Scientist: The target is large ribosomal subunit protein uL15, from Boreoeutheria: MRHYHLKRNQSFYPTVNLDKLWTLVSEQTRVKAAKSKTGAAPIIDVVRLDYYKVLGKGKLPKQPVIVKAKFFSRRAEEKIKGVGGDCVLVASSYMEGS

The starting antibody Fv, numbered sequentially along each chain, is: VH: EVQLQESGTELVKPGASVKISCKASGYTYTISTTHWVKQRPEQGLEWIGYIKMDNGNTKYNEKFKVKATLTADQSSSTAYMQLNSLTSEDSAVYFCKRGTPFRPDEEYWGQGTTLTVSS VL: DIELTQSPSSLSASLGGKVTITCKASQDVGISLGWYQHKPGKGPRLLIHYASELEPGIPSRFRGSGSGRDYSFSISNLEGGDIATYYCLQHFNGYTFGGGTKLEIK

Predicted complex (target, then binder):
């Protein structure tokens, strides 16, 4: 019986941690979103920048954000929701939600 | 307000190399991914590859992996594409693009760089 | 590599009409398919992302649908400004453009 070798701990999938999440946008854009009175949380779609995973290292500012990615670690999900945000999975052919 | 300014039109000889630049100005972003796209009138659009501006990581279309080399200078917000061993098939318009993860912002495109390889 | 077969290669239609363009992927790309408009002398413009999501500022007369391997793109109430070449793009693994569809309006 043969197993595929899975290269764990290698960065085959581009990742971004929470402490870098807001650095994906300009400081002016972040400040404008923080001052918004329309109530809509800004969306950061890391897949549009060719990132796959969002991991939970670091802190988020206390500013709600909706994050789109193909994967969220449990820690990342907790921290994003903890600032009033939400996590949106980008569906693929292997996602059961289709 | 954000503008991607590419280097000017190039006329080069076969066998030479060229380095095309793409500089962001009017800047509101600290990190981005720069894509390069080749456009020929009869062959349409072809994706060449991307480079992540913050760490230099690249991904290439296999067709261009030997032809093109992508580099970046984050401090000047400038991406570069070097094309080697030029032939007439490399005559094209080359676009750079920067995506934005933040809605409602749009993605940004350079004006295009026309490369003519004279035989 | 993922290939996209886009059909038709050209279209001719009337002002106020509707056109439909199809894109078929060589493998399942889920919703990771976009649609671009390209006019000569300008950079391409992304119209639709994730198969059906309109980009900011794009009118609702542009519509995308599909998933898996089969995708459809339509423009309703055609205007002269819609004269362009349209490309599907997969963004599932790397990036691949379809062959393009040149739209002309009589």
């Amino acid at each position: 019986m043969r197993h595929y070798h899975l290269k764990r701990n290698q960065s085959f999938y581009p990742t971004v941690n929470l402490d870098k999440l807001w650095t994906l946008v300009s400081e002016q854009t972040r400040v404008k979103a923080a001052k918004s009175k329309t109530g809509a949380a800004p969306i950061i779609d890391v897949v549009r920048l060719d990132y796959y995973k969002v991991l939970g290292k670091g802190k988020l500012p206390k500013q709600p954000v909706i994050v789109k990615a193909k994967f969220f670690s449990r820690r990342a999900e907790e921290k994003i929701k903890g600032v009033g945000g939400d996590c949106v999975l980008v569906a693929s052919s292997y996602m059961e939600g289709s | 307000e954000v503008q991607l300014q590419e280097s000017g039109t190039e006329l080069v000889k076969p066998g030479a190399s060229v380095k095309i630049s793409c500089k962001a100005s009017g800047y509101t972003y600290t990190i981005s991914t720069t894509h390069w796209v080749k456009q020929r009138p009869e062959q349409g659009l072809e994706w060449i590859g991307y480079i992540k501006m913050d760490n230099g990581n690249t991904k290439y279309n296999e067709k261009f992996k030997v032809k093109a080399t992508l580099t970046a200078d984050q401090s000047s917000s400038t991406a570069y594409m070097q094309l080697n061993s030029l032939t007439s098939e490399d005559s094209a318009v080359y676009f750079c693009k920067r995506g934005t993860p933040f809605r409602p912002d749009e993605e940004y495109w350079g004006q295009g760089t026309t490369l003519t390889v004279s035989s | 590599d993922i290939e996209l077969t886009q059909s038709p290669s050209s279209l001719s239609a009337s002002l106020g009409g509707k056109v439909t363009i199809t894109c078929k992927a060589s493998q399942d790309v889920g919703i990771s398919l976009g649609w671009y408009q390209h006019k000569p002398g300008k950079g391409p413009r992304l119209l639709i992302h994730y198969a059906s999501e309109l980009e900011p500022g794009i009118p609702s007369r542009f519509r995308g649908s599909g998933s898996g391997r089969d995708y459809s793109f339509s423009i309703s109430n055609l205007e002269g400004g819609d004269i362009a070449t349209y490309y599907c793009l997969q963004h599932f693994n790397g990036y691949t453009f379809g062959g393009g569809t040149k739209l002309e309006i009589k």

How does it sit?

Colleague: The structures and the effects on binding all come from computation, not experiment. Heavy CDR-H1 lies along target T23 to S26, while CDR-H3 pairs backbone to backbone with the strand carrying target I43 and D45. Heavy H35 and light Y95 hydrogen-bond to target D50, and light E53 and E55 form salt bridges with target K68 and R48.

Scientist: What happens with heavy D54W, light E53W and light F92Q together?

Colleague: Heavy D54 hydrogen-bonds to target Y51, light E53 pairs with target K68, and light F92 grazes target K70. The variant scores below the start and has no reliable pose. Trading two interacting carboxylates for bulky rings may be costly, but the substitutions can't be separated.

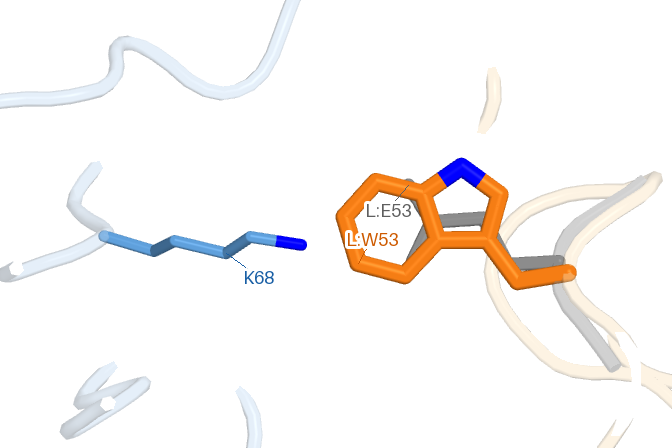
Light E53W, overlaid on the earlier pose near target K68, with the old side chain gray, the new one orange and target residues blue. Here and below, any dashes link polar atoms that lie close in one sampled model; a bond that most other predictions lack is treated as absent in the text.

Scientist: And heavy D54Q with heavy R103S?

Colleague: Besides heavy D54's bond to target Y51, this involves heavy R103, which packs against target I43 and bonds to its backbone, close to the like-charged target R48. The pair scores below the start, its placement uncertain. Any relief of repulsion may be outweighed by lost packing or the change at heavy 54.

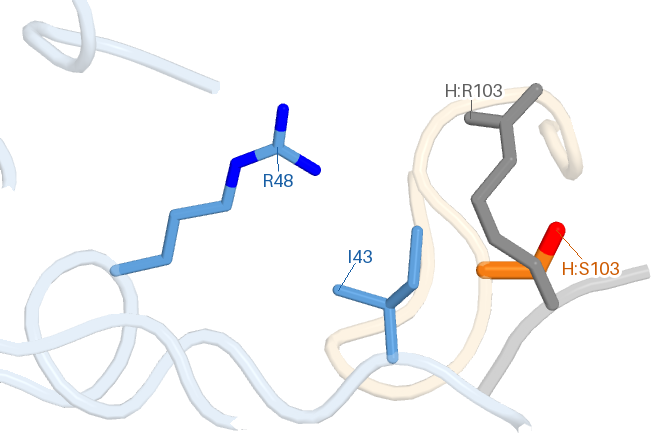
Heavy R103S beside target I43 and R48.

Scientist: What about heavy I31L alone, where isoleucine rests on target L24?

Colleague: It scores about level with the start and isn't kept. Leucine touches target K20 as well as L24, so either hydrophobic shape seems acceptable.

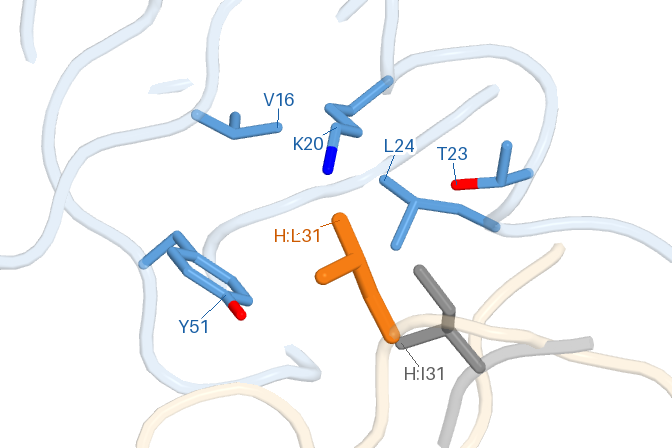
Heavy I31L among target K20, T23 and L24.

Scientist: Light F92 only brushes target K70. How does light F92Y fare?

Colleague: Below the start, with no dependable pose. The old contact doesn't explain why one added hydroxyl should matter.

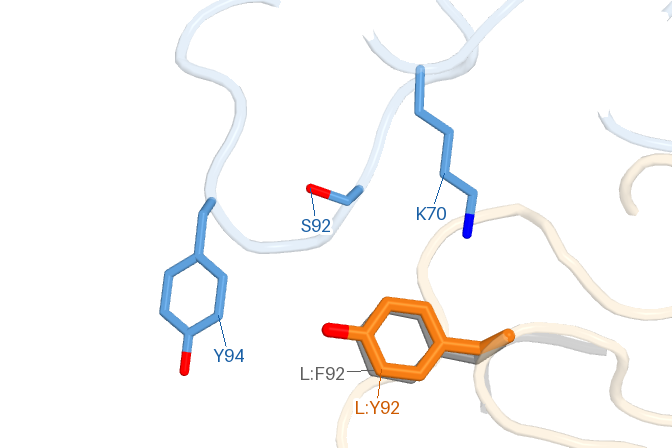
Light F92Y overlaid on the earlier pose near target K70, S92 and Y94.

Scientist: Suppose we combine heavy T30Y, light I31F and light Y95V.

Colleague: Heavy T30 bonds to the backbone of target T23, light I31 skims target V90, and light Y95 both packs and hydrogen-bonds with target D50. This variant scores below the start and cannot be placed with confidence. Valine can't replace the tyrosine's hydrogen bond, though either new ring could also be responsible.

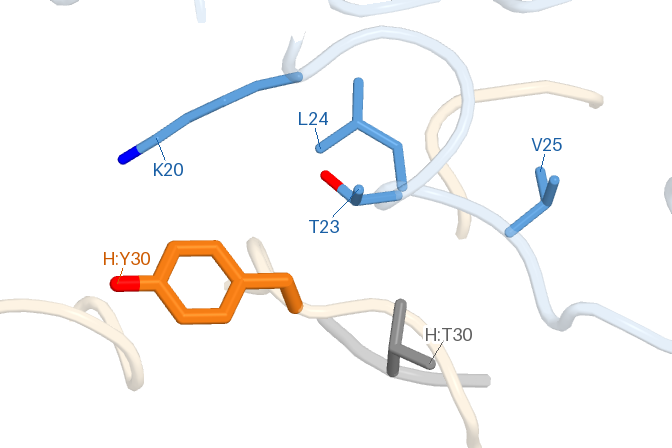
Heavy T30Y overlaid on the earlier pose near target T23 and L24.

Scientist: How about heavy Y29F, heavy T33V and light E53Y?

Colleague: Heavy Y29 lies against target V25 and S26, heavy T33 bonds to the backbone of target L49, and light E53 pairs with target K68. The result scores below the start, without a settled pose. Each substitution removes a hydroxyl or a charge, so lost polar contacts are a plausible cause.

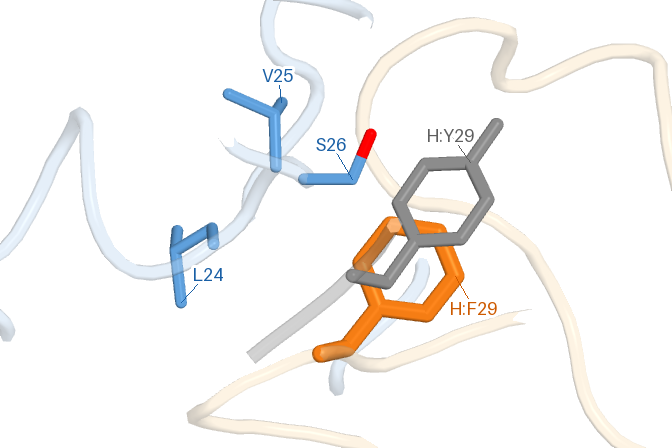
Heavy Y29F beside target L24, V25 and S26.

Scientist: And heavy Y29R and T30R with light I31F?

Colleague: The heavy pair covers target T23, V25 and S26, and light I31 just reaches target V90. The variant scores below the start, and its pose is unresolved. Adjacent arginines may suit this uncharged patch poorly, but the phenylalanine clouds that inference.

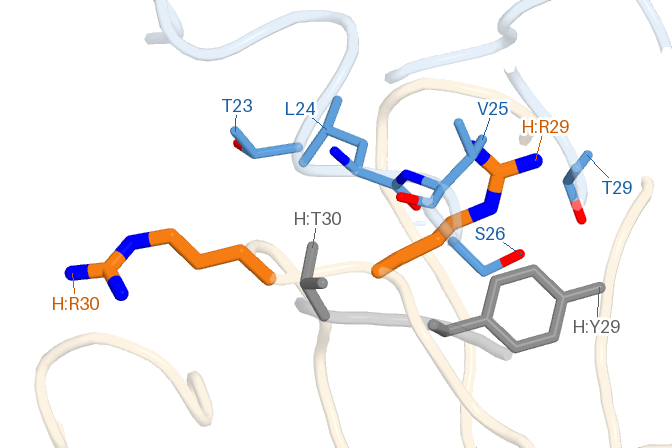
Heavy T30R and Y29R overlaid on the earlier pose near target T23 to S26.

Scientist: What does heavy I31D do where isoleucine meets target L24?

Colleague: It scores below the start, leaving no trustworthy pose. Since leucine is tolerated, the likely problem is placing a charge against a hydrophobic side chain.

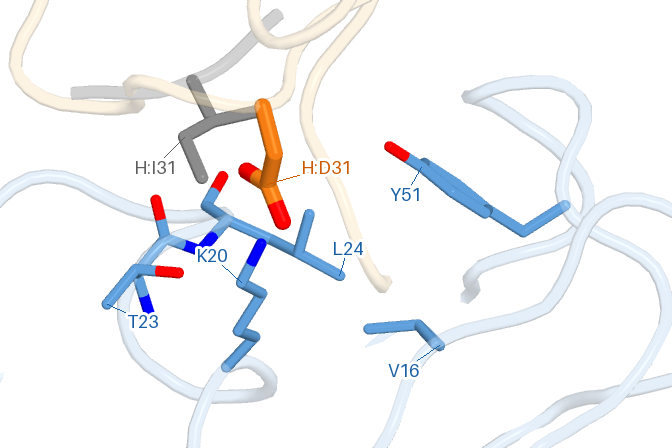
Heavy I31D overlaid on the earlier pose near target K20 and L24.

Scientist: Take heavy Y29V with heavy D54W.

Colleague: The tyrosine covers target V25 and S26, and the aspartate bonds to target Y51. Replacing them scores below the start, with the binding position in doubt. Valine offers less packing surface and tryptophan lacks the carboxylate, so either could hurt.

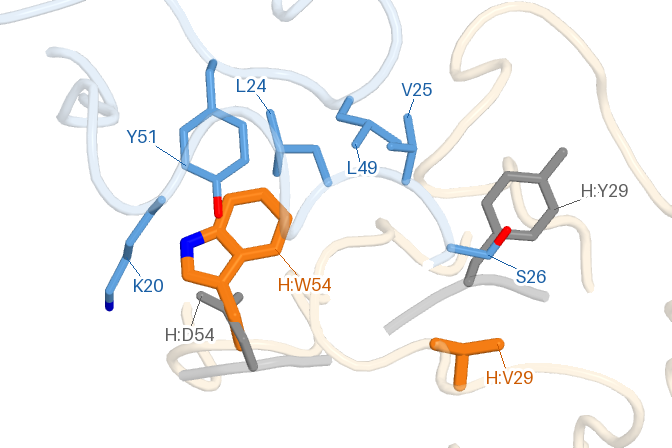
Heavy Y29V and D54W overlaid on the earlier pose near target V25, S26 and Y51.

Scientist: What if heavy I31L comes with heavy P101A?

Colleague: Heavy I31 touches target L24. Heavy P101 packs against target L24, D45 and L49 and shares a backbone hydrogen bond with D45. The pair scores above the start and becomes the running best. Alanine keeps that bond and both leucine contacts, while heavy L31 has no consistent partner. Because I31L alone changes little, P101A probably drives the gain, perhaps by fitting a tight space more easily.

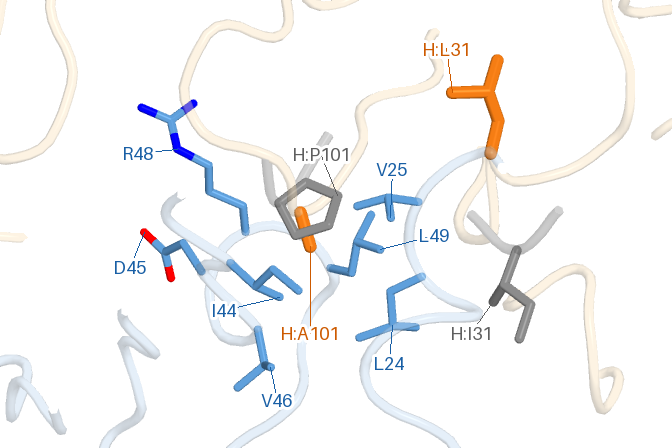
Heavy P101A and I31L with target L24, D45 and L49.

Scientist: From there, what about heavy Y27M and K52L?

Colleague: Heavy Y27 rests on target S26. Heavy K52 bonds to the backbone of target L49 and D50 and packs against D50 and Y51. The variant scores below the running best. Methionine makes no lasting contact, and leucine touches target P14 and Y51, while light F92 picks up target S92. Losing lysine's hydrogen bonds is a likely cost, though it isn't isolated.

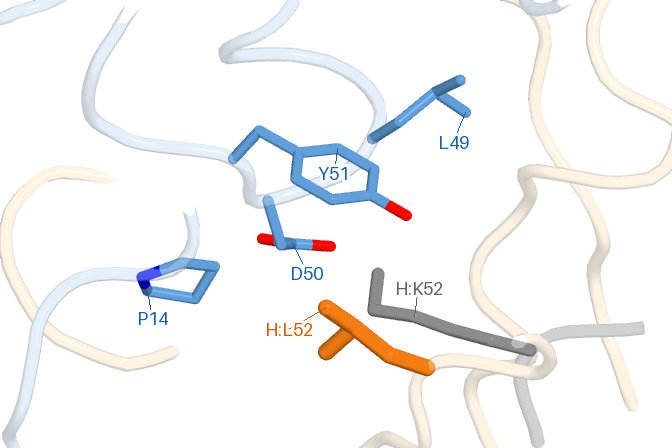
Heavy K52L among target P14, L49, D50 and Y51.

Scientist: And heavy D54E?

Colleague: In the running best, the aspartate is only marginally in touch with target Y51. Glutamate scores above it and is carried forward. It hydrogen-bonds to Y51, and light F92 gains a backbone bond to target K70. The extra methylene probably brings the carboxylate within comfortable reach of the tyrosine.

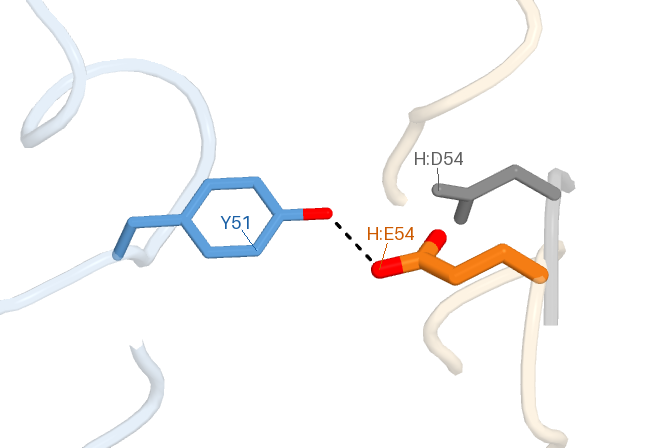
Heavy D54E beside target Y51.

Scientist: What comes of heavy Y27M, heavy P104Y and light S32D?

Colleague: None of the three old residues holds a persistent target contact at this point. Together the substitutions score above the running best, and all are kept. Light D32 forms a salt bridge with target K70, heavy Y104 grazes target I43, and heavy M27 stays out of contact. Heavy R103 gains packing on I43 and light D28 bonds to target S93, while light F92 loses its bond to K70. The new charge pair is an appealing explanation, but credit belongs to the group.

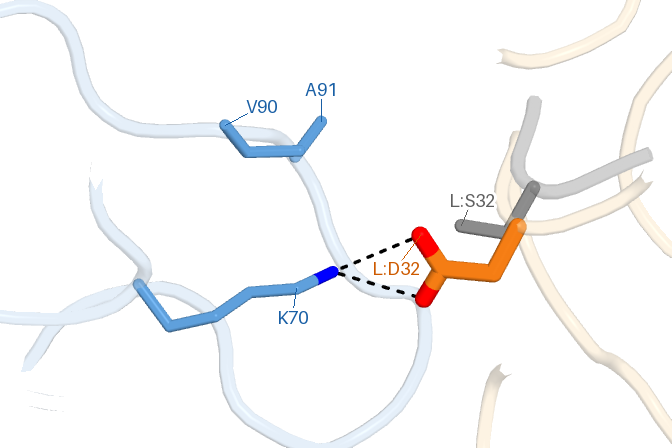
Light S32D near target K70, V90 and A91.

Scientist: Heavy A101 sits against target L24 and L49 and bonds to the backbone of target D45. What does heavy A101V do?

Colleague: It scores far below the running best. Valine keeps those contacts and adds packing on target I44 and D45, and light D28 meets target Y94. More contact needn't mean a better fit: a branched side chain probably crowds this site, consistent with alanine's apparent advantage over proline.

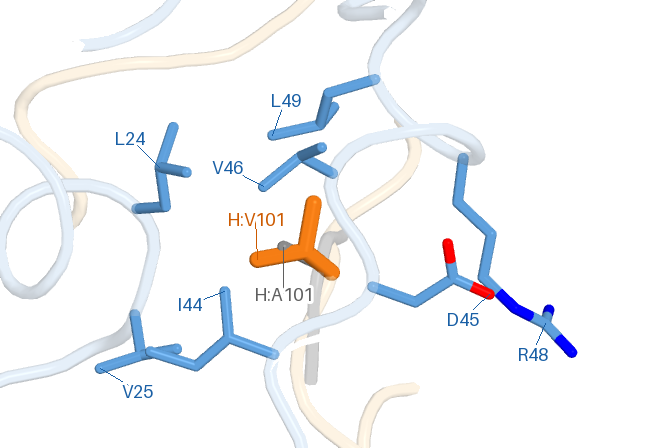
Heavy A101V among target L24, I44, D45 and L49.

Scientist: How do heavy Y29F and T100D fare together?

Colleague: Heavy Y29 packs against target V25 and S26, and heavy T100 lightly touches target L24, R48 and L49. The variant scores below the running best. Phenylalanine loses its hold, while aspartate contacts V25 and bonds to the backbone of S26. Elsewhere, heavy E54 pairs with target K20, heavy A101 bonds to the backbone of L24, heavy R103 nears the like-charged target K68, and heavy T33 stops packing on target D50. That suggests a shifted, less favorable fit, from either substitution.

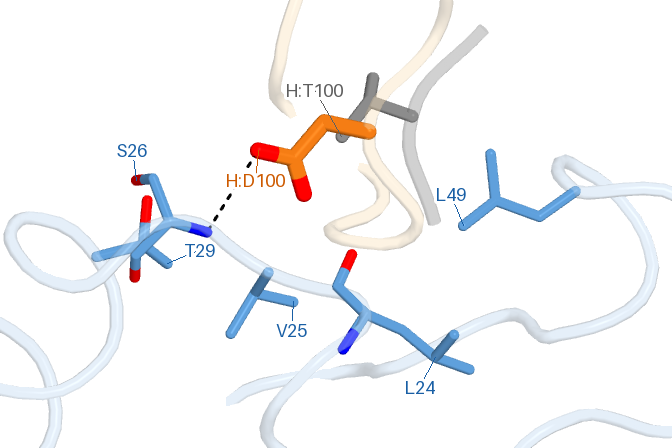
Heavy T100D near target L24, V25 and S26.

Scientist: And heavy T30V, where threonine now scarcely meets target T23?

Colleague: It scores roughly the same as the running best and isn't adopted. Valine packs on T23 and makes a backbone hydrogen bond with it, so the hydroxyl seems dispensable here.

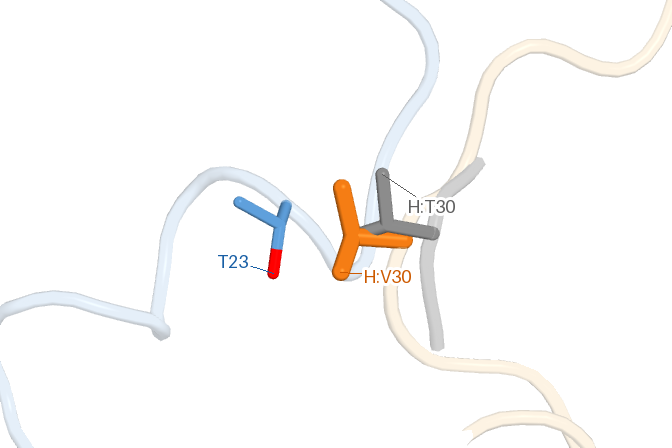
Heavy T30V beside target T23.

Scientist: What about heavy K52R with heavy F102Y?

Colleague: The lysine packs against target P14, D50 and Y51 and bonds to the backbone of L49 and D50. The phenylalanine lies on target V25, T29 and P42. This pair scores above the running best and replaces it. Arginine keeps both backbone bonds and adds a hydrogen bond to Y51, while tyrosine preserves the ring's contacts. Heavy L31 gains target K20, and heavy T33 trades its bond to L49 for one to D50. Arginine's extra donors may help, but the two substitutions aren't separated.

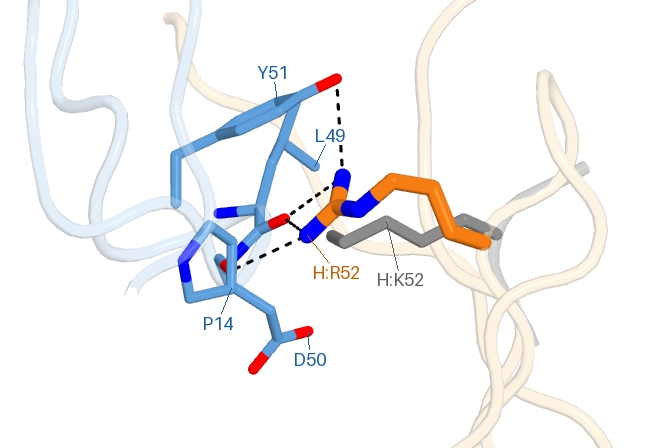
Heavy K52R among target P14, L49, D50 and Y51.

Scientist: Which design is best overall?

Colleague: That one, which scores far above the start and has a confidently predicted interface. It carries heavy Y27M, I31L, K52R, D54E, P101A, F102Y and P104Y, plus light S32D: VH: EVQLQESGTELVKPGASVKISCKASGMTYTLSTTHWVKQRPEQGLEWIGYIRMENGNTKYNEKFKVKATLTADQSSSTAYMQLNSLTSEDSAVYFCKRGTAYRYDEEYWGQGTTLTVSS VL: DIELTQSPSSLSASLGGKVTITCKASQDVGIDLGWYQHKPGKGPRLLIHYASELEPGIPSRFRGSGSGRDYSFSISNLEGGDIATYYCLQHFNGYTFGGGTKLEIK

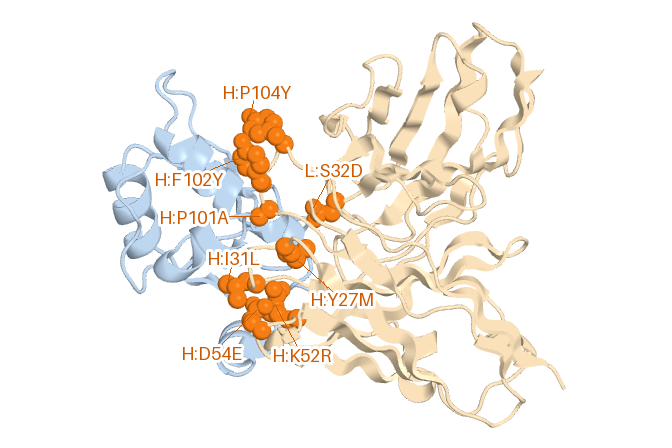
The final complex, target pale blue and binder pale orange, with side chains that differ from the start as orange spheres.

Scientist: So what does this target want from a binder?

Colleague: The predictions favor a small residue at heavy 101 against target L24 and L49, with heavy 101 and 103 pairing backbones with target D45 and I43. Around that, the best design places a hydrophobic side chain at heavy 31 and aromatic rings at heavy 29 and 102, covering target L24 and V25.

The loop at target D50 and Y51 favors hydrogen-bonding partners: heavy T33, H35 and light Y95, a long basic residue at heavy 52, and glutamate at heavy 54. Acids at light 32, 53 and 55 meet target K70, K68 and R48.

The predictions argue against valine at heavy 101, aspartate at heavy 31 and tyrosine at light 92. Less certainly, since those substitutions come in groups, they discourage replacing heavy Y29 or trading the polar partners for hydrophobic side chains.